# Minibinder mutants against a Verrucomicrobiota sigma-70 region 4 family protein

The surface covered by the binder ran from a helix bearing arginine, leucine and glutamate, across a short strand with exposed backbone, to a helical patch of alanine, leucine and arginine. It belonged to the target, a sigma-70 region 4 family protein from Verrucomicrobiota. All structures and outcomes here were predicted, and none came from measurement.

Target sequence: MVVLEDQLLLRDLLSSLAVTIPGIMVVGEALEGREALKLCEEEKPDIVMFEMYLPGLNGIEILRQYSPKNPGTRFIAISANFTPDSIRELLELGCHGIVSKSSSAAKLKEGLREVKSGSGYLCPICASLLRESHLVGSAVAKKKNRLSNREREVLQAVAEGFSTKQIAEMLEVSVKTIEAHRANLMKKLDARSAVELTRCAFELGIIELPGQSKPAAYTMPT

Starting 88-residue minibinder: QKYTEDQLKALDFDLNKGPVYRTVVVKEENYEQFKKDLLSKAKSNNPDYYAKIFYFPVNPSEKVAIHRVHSRKDPGEVLGLFTIFIVN

Predicted starting complex, target first:
Amino acid sequence: MVVLEDQLLLRDLLSSLAVTIPGIMVVGEALEGREALKLCEEEKPDIVMFEMYLPGLNGIEILRQYSPKNPGTRFIAISANFTPDSIRELLELGCHGIVSKSSSAAKLKEGLREVKSGSGYLCPICASLLRESHLVGSAVAKKKNRLSNREREVLQAVAEGFSTKQIAEMLEVSVKTIEAHRANLMKKLDARSAVELTRCAFELGIIELPGQSKPAAYTMPT
Amino acid sequence: QKYTEDQLKALDFDLNKGPVYRTVVVKEENYEQFKKDLLSKAKSNNPDYYAKIFYFPVNPSEKVAIHRVHSRKDPGEVLGLFTIFIVN
């Protein structure tokens, strides 16, 4: 399996917990979402344990982009900040396990065993959130589904405070291409500025906190 | 046996009007009939649908059935997500 978590101490603890389960081996770890996607492509893990919110590329975007191409890979999501809408999105994308960071270590181990065995797992906290939600279509889900994969990636990068030039470097495309994506985002989201795009990213659940600073892993020397 | 108001609302959908999201509680003894009625309604909306069904344990007395409904013409498109809490 691979472990995708931006908090280093927690990532090490999650990896240590996972290897206590017979037949689980951690073959890779990542702190940043773009590196995490590359890691998954290289290692082709049987299980991906991921935080929903990762710098550069959210863990839910890794699920969205990697899972259709890799039907044998099982996904278990962890987060402190699940909402009924985020749980619904994970289930829609075919996530196999969903465990709140407010759960005990015993519940996370139970979830890992269930996912390893080919079952699904929904921790009691997340089950309660979903049961009480009375979800009947969502305006947020409808807006988010209108965005392409590249548009969601660009929106996250704008909301994290990256410039058009920096985003072009991150995604290995031209500055002109990023300007086109930003223009399409502004049209699709009825936004007139980077500030309004950042507010939209927060409302869509792409970021947890408006105006997030650039991740430390992104500033690593080349 | 008659369905509850919430169960009737969960079966009142049109897959042609955009993504359908439903959450409902069903007794274990009634789940197979509810599943049949759900699939029948989905088929009447879109005869080219298919469904993937996943079962998630929650606790000893409860599991969740996730019905993801897809179009055969566009398999990447999810037409509906039905979250069915199956209780003793």

Each mutant was made from, and compared with, the baseline, meaning the best design up to that point.

## F56Y

F56Y gave a better predicted binder than the start. Phe56, on the binder's second strand, lay against target Leu91, His96, Gly120, Tyr121 and Leu122. Tyr56 kept these neighbours and added a hydrogen bond to the backbone of target Cys95, suggesting that the site had room and a partner for a hydroxyl. Elsewhere, binder Phe54 settled against target His96, Ser119 and Gly120, while binder Tyr21 lost its packing against target Glu92. This mutant became the baseline.

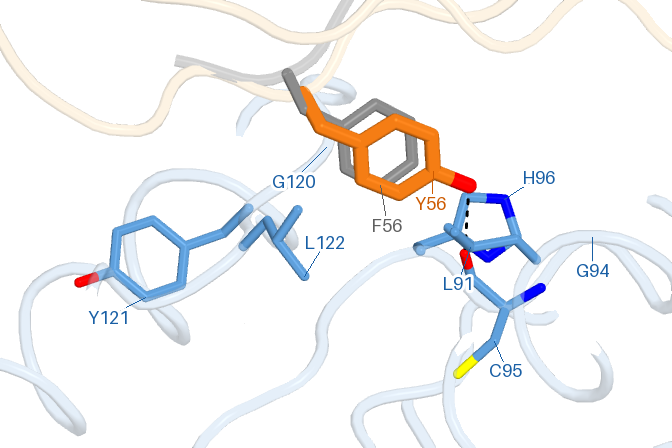
F56Y beside target Leu91, Cys95, His96 and Tyr121, with the old side chain gray, the new one orange and target residues blue. The close-ups each come from a single predicted structure, whose polar contacts are dashed; the discussion ignores those that don't recur across predictions.

## Y21Q and F54S

With Y21Q and F54S together, the modelled interface deteriorated. On the binder's first strand, Tyr21 had rested against target Arg88 and hydrogen-bonded to Glu92; Gln21 only hydrogen-bonded to Arg88. Binder Ser54 lost the phenylalanine's contacts, and a backbone hydrogen bond between binder Pro57 and target Leu122 disappeared. Removing either ring could have been responsible.

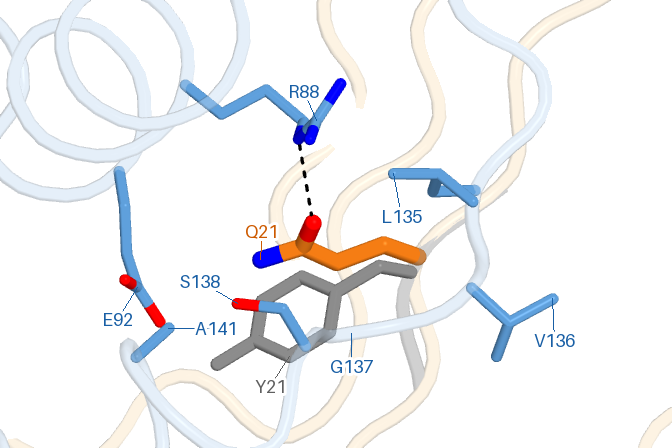
Y21Q with target Arg88, Glu92 and Leu135 to Ser138.

## Y56R

Y56R scored far below the baseline. The mutant could not be placed reliably on the target, leaving no new contacts to inspect. A flexible, charged side chain probably suited the ring's site between target Leu91 and Leu122 poorly.

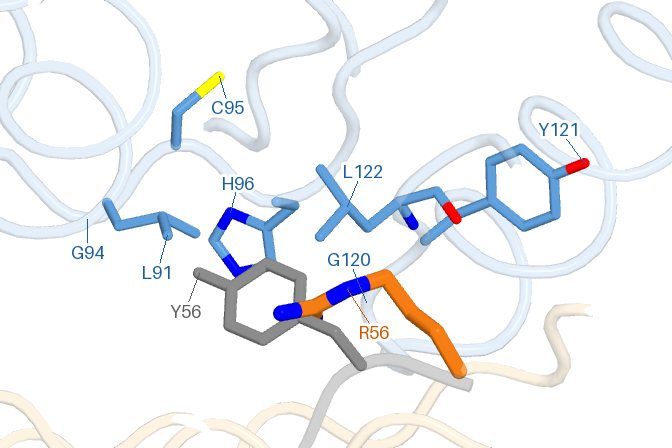
Y56R among target Leu91, His96, Tyr121 and Leu122.

## F54R

F54R brought a predicted gain and was carried forward. Like the phenylalanine, binder Arg54 lay against target His96 and Gly120. It gave up target Ser119 but formed hydrogen bonds to His96 and the Gly94 backbone. Arginine's long stem and hydrogen-donating tip apparently let it combine packing with polar contacts at this target loop.

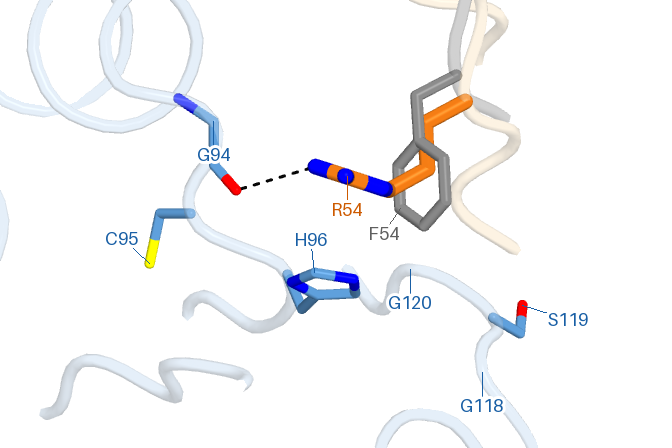
F54R near target Gly94, His96, Ser119 and Gly120.

## Y55Q

The Y55Q mutant was a poorer predicted binder. Binder residue 55 made the same backbone-to-backbone hydrogen bond with target Gly120 before and after, so the contacts did not explain the loss. Tyrosine generally favors strands more than glutamine does and may have supported the binder's own sheet.

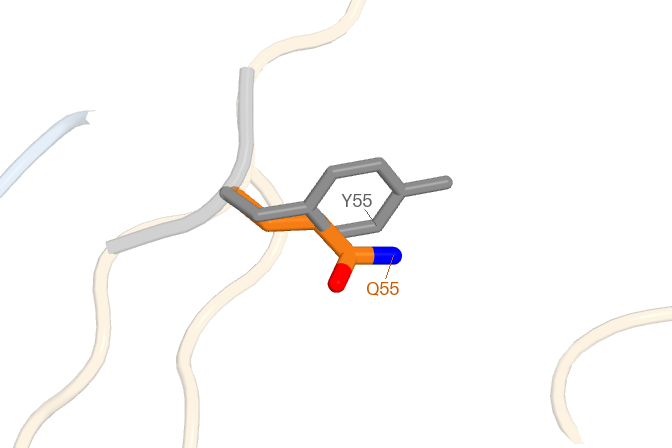
Y55Q, with no target residue near enough to be drawn.

## V58M

A predicted loss followed V58M. Both side chains touched target Ala127, and binder Arg22 even gained contact with target Leu135, so the contacts offered no clear cause. Compact, branched valine may simply have fitted this strand better than flexible methionine.

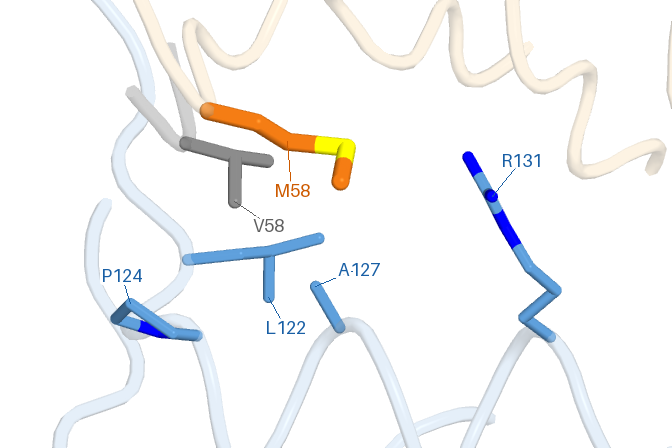
V58M beside target Leu122, Pro124, Ala127 and Arg131.

## E62D

E62D scored below the baseline. Glu62, on the binder's third strand, formed a salt bridge with target Arg131, whereas Asp62 made no lasting contact. The charge was unchanged, which pointed to reach: aspartate is one methylene shorter.

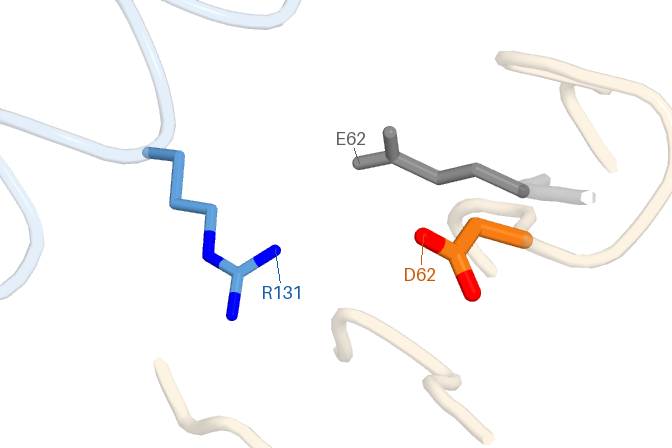
E62D and target Arg131.

## E28K and Y56F

Combining E28K with Y56F produced a poorer predicted binder. Position 28, in the binder's second helix, had no stable target contact with either charge. Binder Phe56 retained the ring packing but lost the hydrogen bond to target Cys95. That agreed with the earlier F56Y result, although a contribution from E28K could not be excluded.

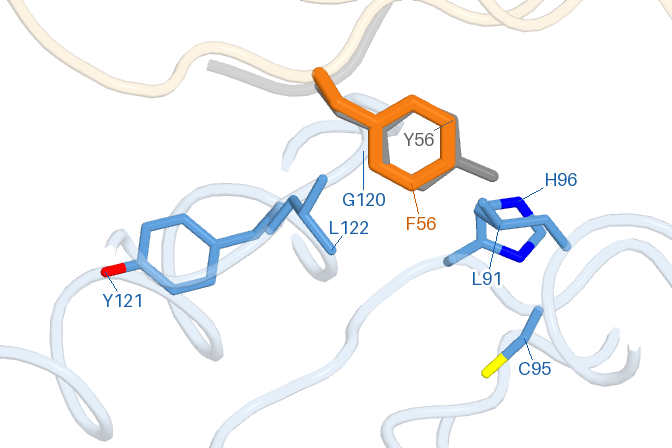
Y56F among target Leu91, Cys95, His96 and Tyr121.

## L81F

The L81F mutation made the modelled interface deteriorate. Leu81, on the binder's fourth strand, leaned on target Arg88 and Glu92; Phe81 met Leu91 and Glu92 instead. The rigid ring perhaps followed this helical surface less well than leucine did.

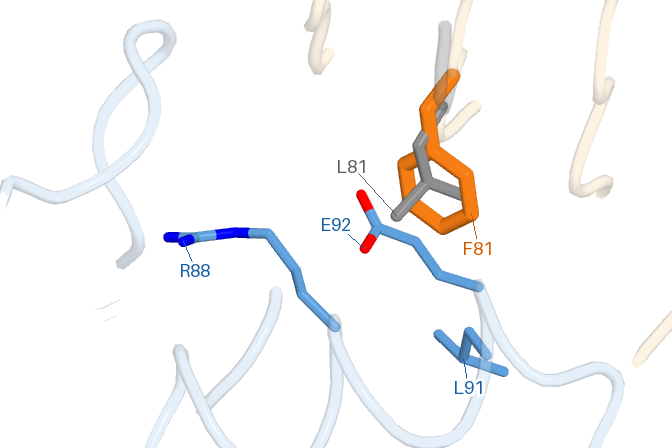
L81F opposite target Arg88, Leu91 and Glu92.

## R54Q

R54Q resulted in a predicted loss. Binder Gln54 still touched target Gly120, but the hydrogen bonds to Gly94 and His96 were gone, as was the packing against His96. Glutamine can donate hydrogen bonds, but it was probably too short to make these.

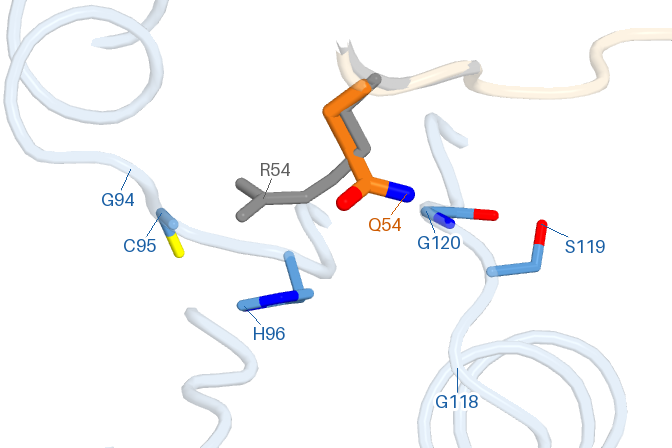
R54Q near target Gly94, His96 and Gly120.

## E62R and L81R

The mutant carrying E62R and L81R was a far poorer predicted binder. Binder Arg62 replaced the salt bridge to target Arg131 with a close approach of positive charges. Binder Arg81 traded leucine's packing for a salt bridge to target Glu92, but also sat near positively charged target Arg88. Repulsion was plausible at both sites, and their shares could not be separated.

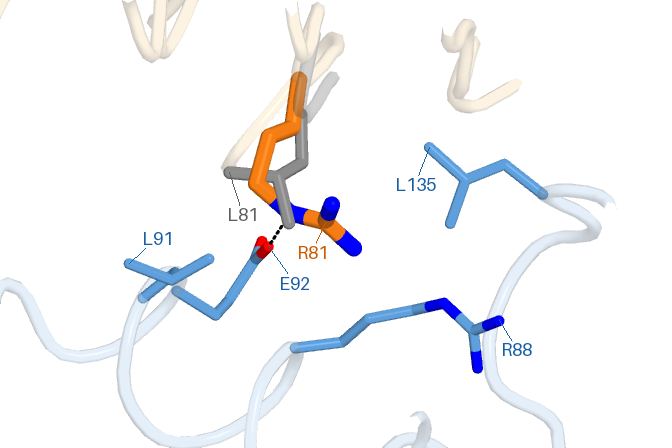
L81R with target Arg88, Leu91, Glu92 and Leu135.

## R68N

With R68N, the design scored below the baseline. Arg68, on the binder's third strand, both hydrogen-bonded to the backbone of target Glu92 and packed against that residue. Asn68 kept only the hydrogen bond, suggesting that arginine's long aliphatic stem contributed too.

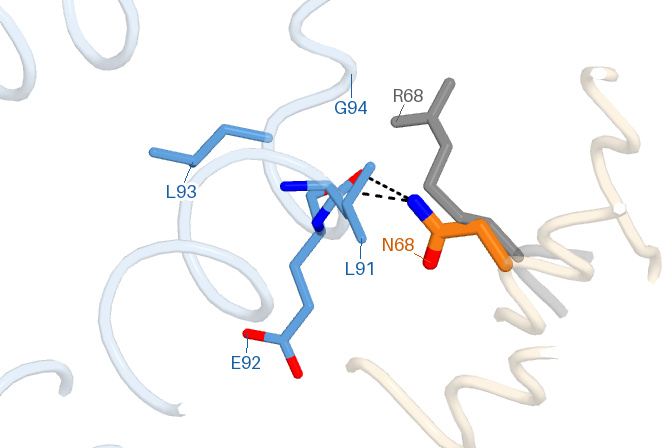
R68N beside target Leu91, Glu92, Leu93 and Gly94.

## R54H

R54H caused a large predicted loss. Binder His54 held no consistent target contact, forfeiting arginine's interactions with target Gly94, His96 and Gly120. As with glutamine, insufficient reach was a likely reason, and here even the Gly120 contact vanished.

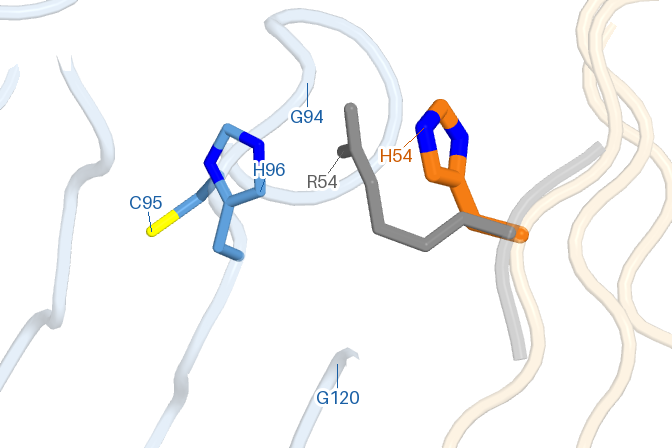
R54H near target Gly94, Cys95, His96 and Gly120.

## I66F

After I66F, the modelled interface deteriorated sharply. This position on the binder's third strand still touched target Leu91, but other contacts opened: binder Val78 left target Glu92, binder Leu81 left target Arg88, and binder Thr83 left target Leu130. The bulkier ring may have propped the surfaces apart.

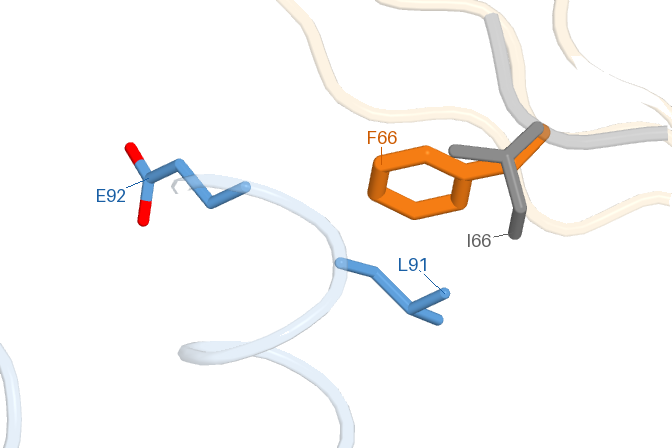
I66F opposite target Leu91 and Glu92.

## P57M and R68I

P57M with R68I scored about level with the baseline, and neither mutation was kept. Binder Pro57 had only grazed the target; Met57 lay against target Glu114 and Tyr121 and made backbone hydrogen bonds with Gly120 and Leu122. Binder Ile68 stayed against target Glu92 but lost the hydrogen bond. Binder Arg54, Val78 and Thr83 also lost packing against target Gly120, Glu92 and Leu130, respectively. Gains and losses may have cancelled.

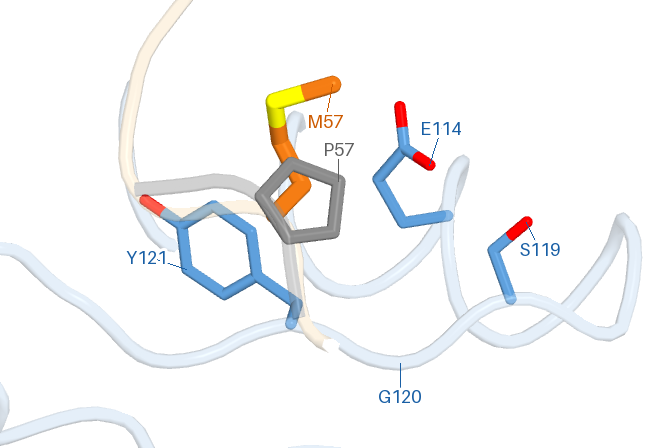
P57M beside target Glu114, Ser119, Gly120 and Tyr121.

## Y21S and A42I

With Y21S and A42I, the modelled interface improved, and both mutations were kept. Binder Tyr21 had rested against target Arg88, whereas Ser21 merely brushed Arg88, Val136 and Gly137. Position 42, in the binder's second helix, made no lasting target contact before or after. The contacts did not explain the gain, and neither mutation could be credited alone.

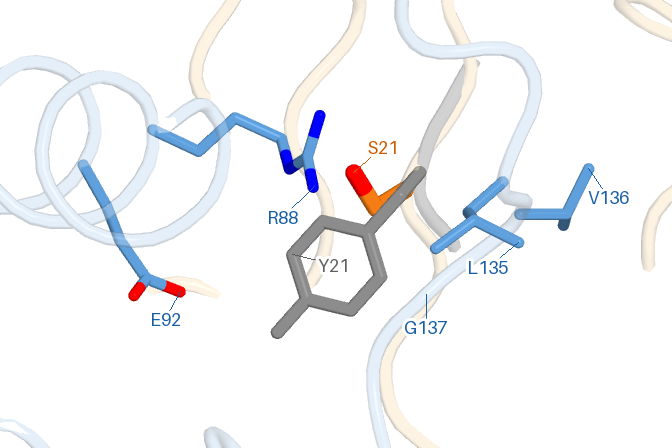
Y21S with target Arg88, Glu92, Val136 and Gly137.

## Combined design: Y21S, A42I, F54R and F56Y

The best design overall carried these four mutations and was a far better predicted binder than the start.

Final sequence: QKYTEDQLKALDFDLNKGPVSRTVVVKEENYEQFKKDLLSKIKSNNPDYYAKIRYYPVNPSEKVAIHRVHSRKDPGEVLGLFTIFIVN

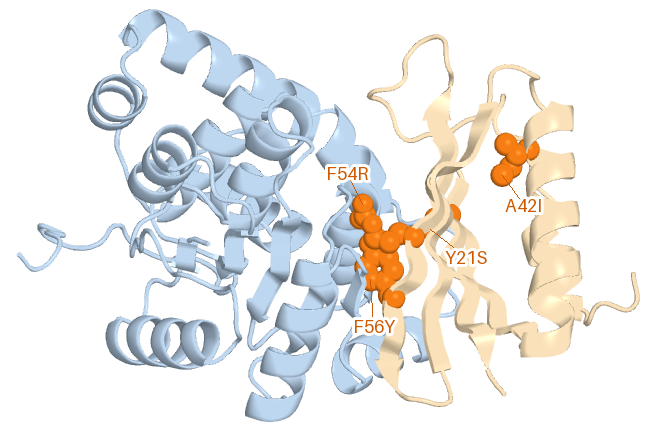
The final complex, with the target pale blue, the binder pale orange and the side chains changed by Y21S, A42I, F54R and F56Y as orange spheres.

## What the predictions favored

The predictions favored a binder strand paired with the target's short strand, through backbone hydrogen bonds from binder Tyr55 to target Gly120 and from binder Pro57 to target Leu122. On that binder strand, position 56 did best with tyrosine, whose ring packed while it hydrogen-bonded to target Cys95. Position 54 did best with arginine, a long donor reaching target Gly94 and His96. Tyrosine was preferred to glutamine at 55, and valine to methionine at 58.

Against target Arg88, Leu91 and Glu92, the models favored aliphatic Ile66 and Leu81 on the binder, with Arg68 supplying both packing and a hydrogen bond. Target Arg131 was best matched by an acid of glutamate's length at binder position 62. Binder Val64, Val78, Thr83 and Phe85 added packing, as did Arg22, but none was varied.

The predictions argued against phenylalanine at binder positions 66 and 81, shorter polar side chains at 54, 62 and 68, arginine in place of the ring at 56, and paired positive charges facing target Arg88 and Arg131.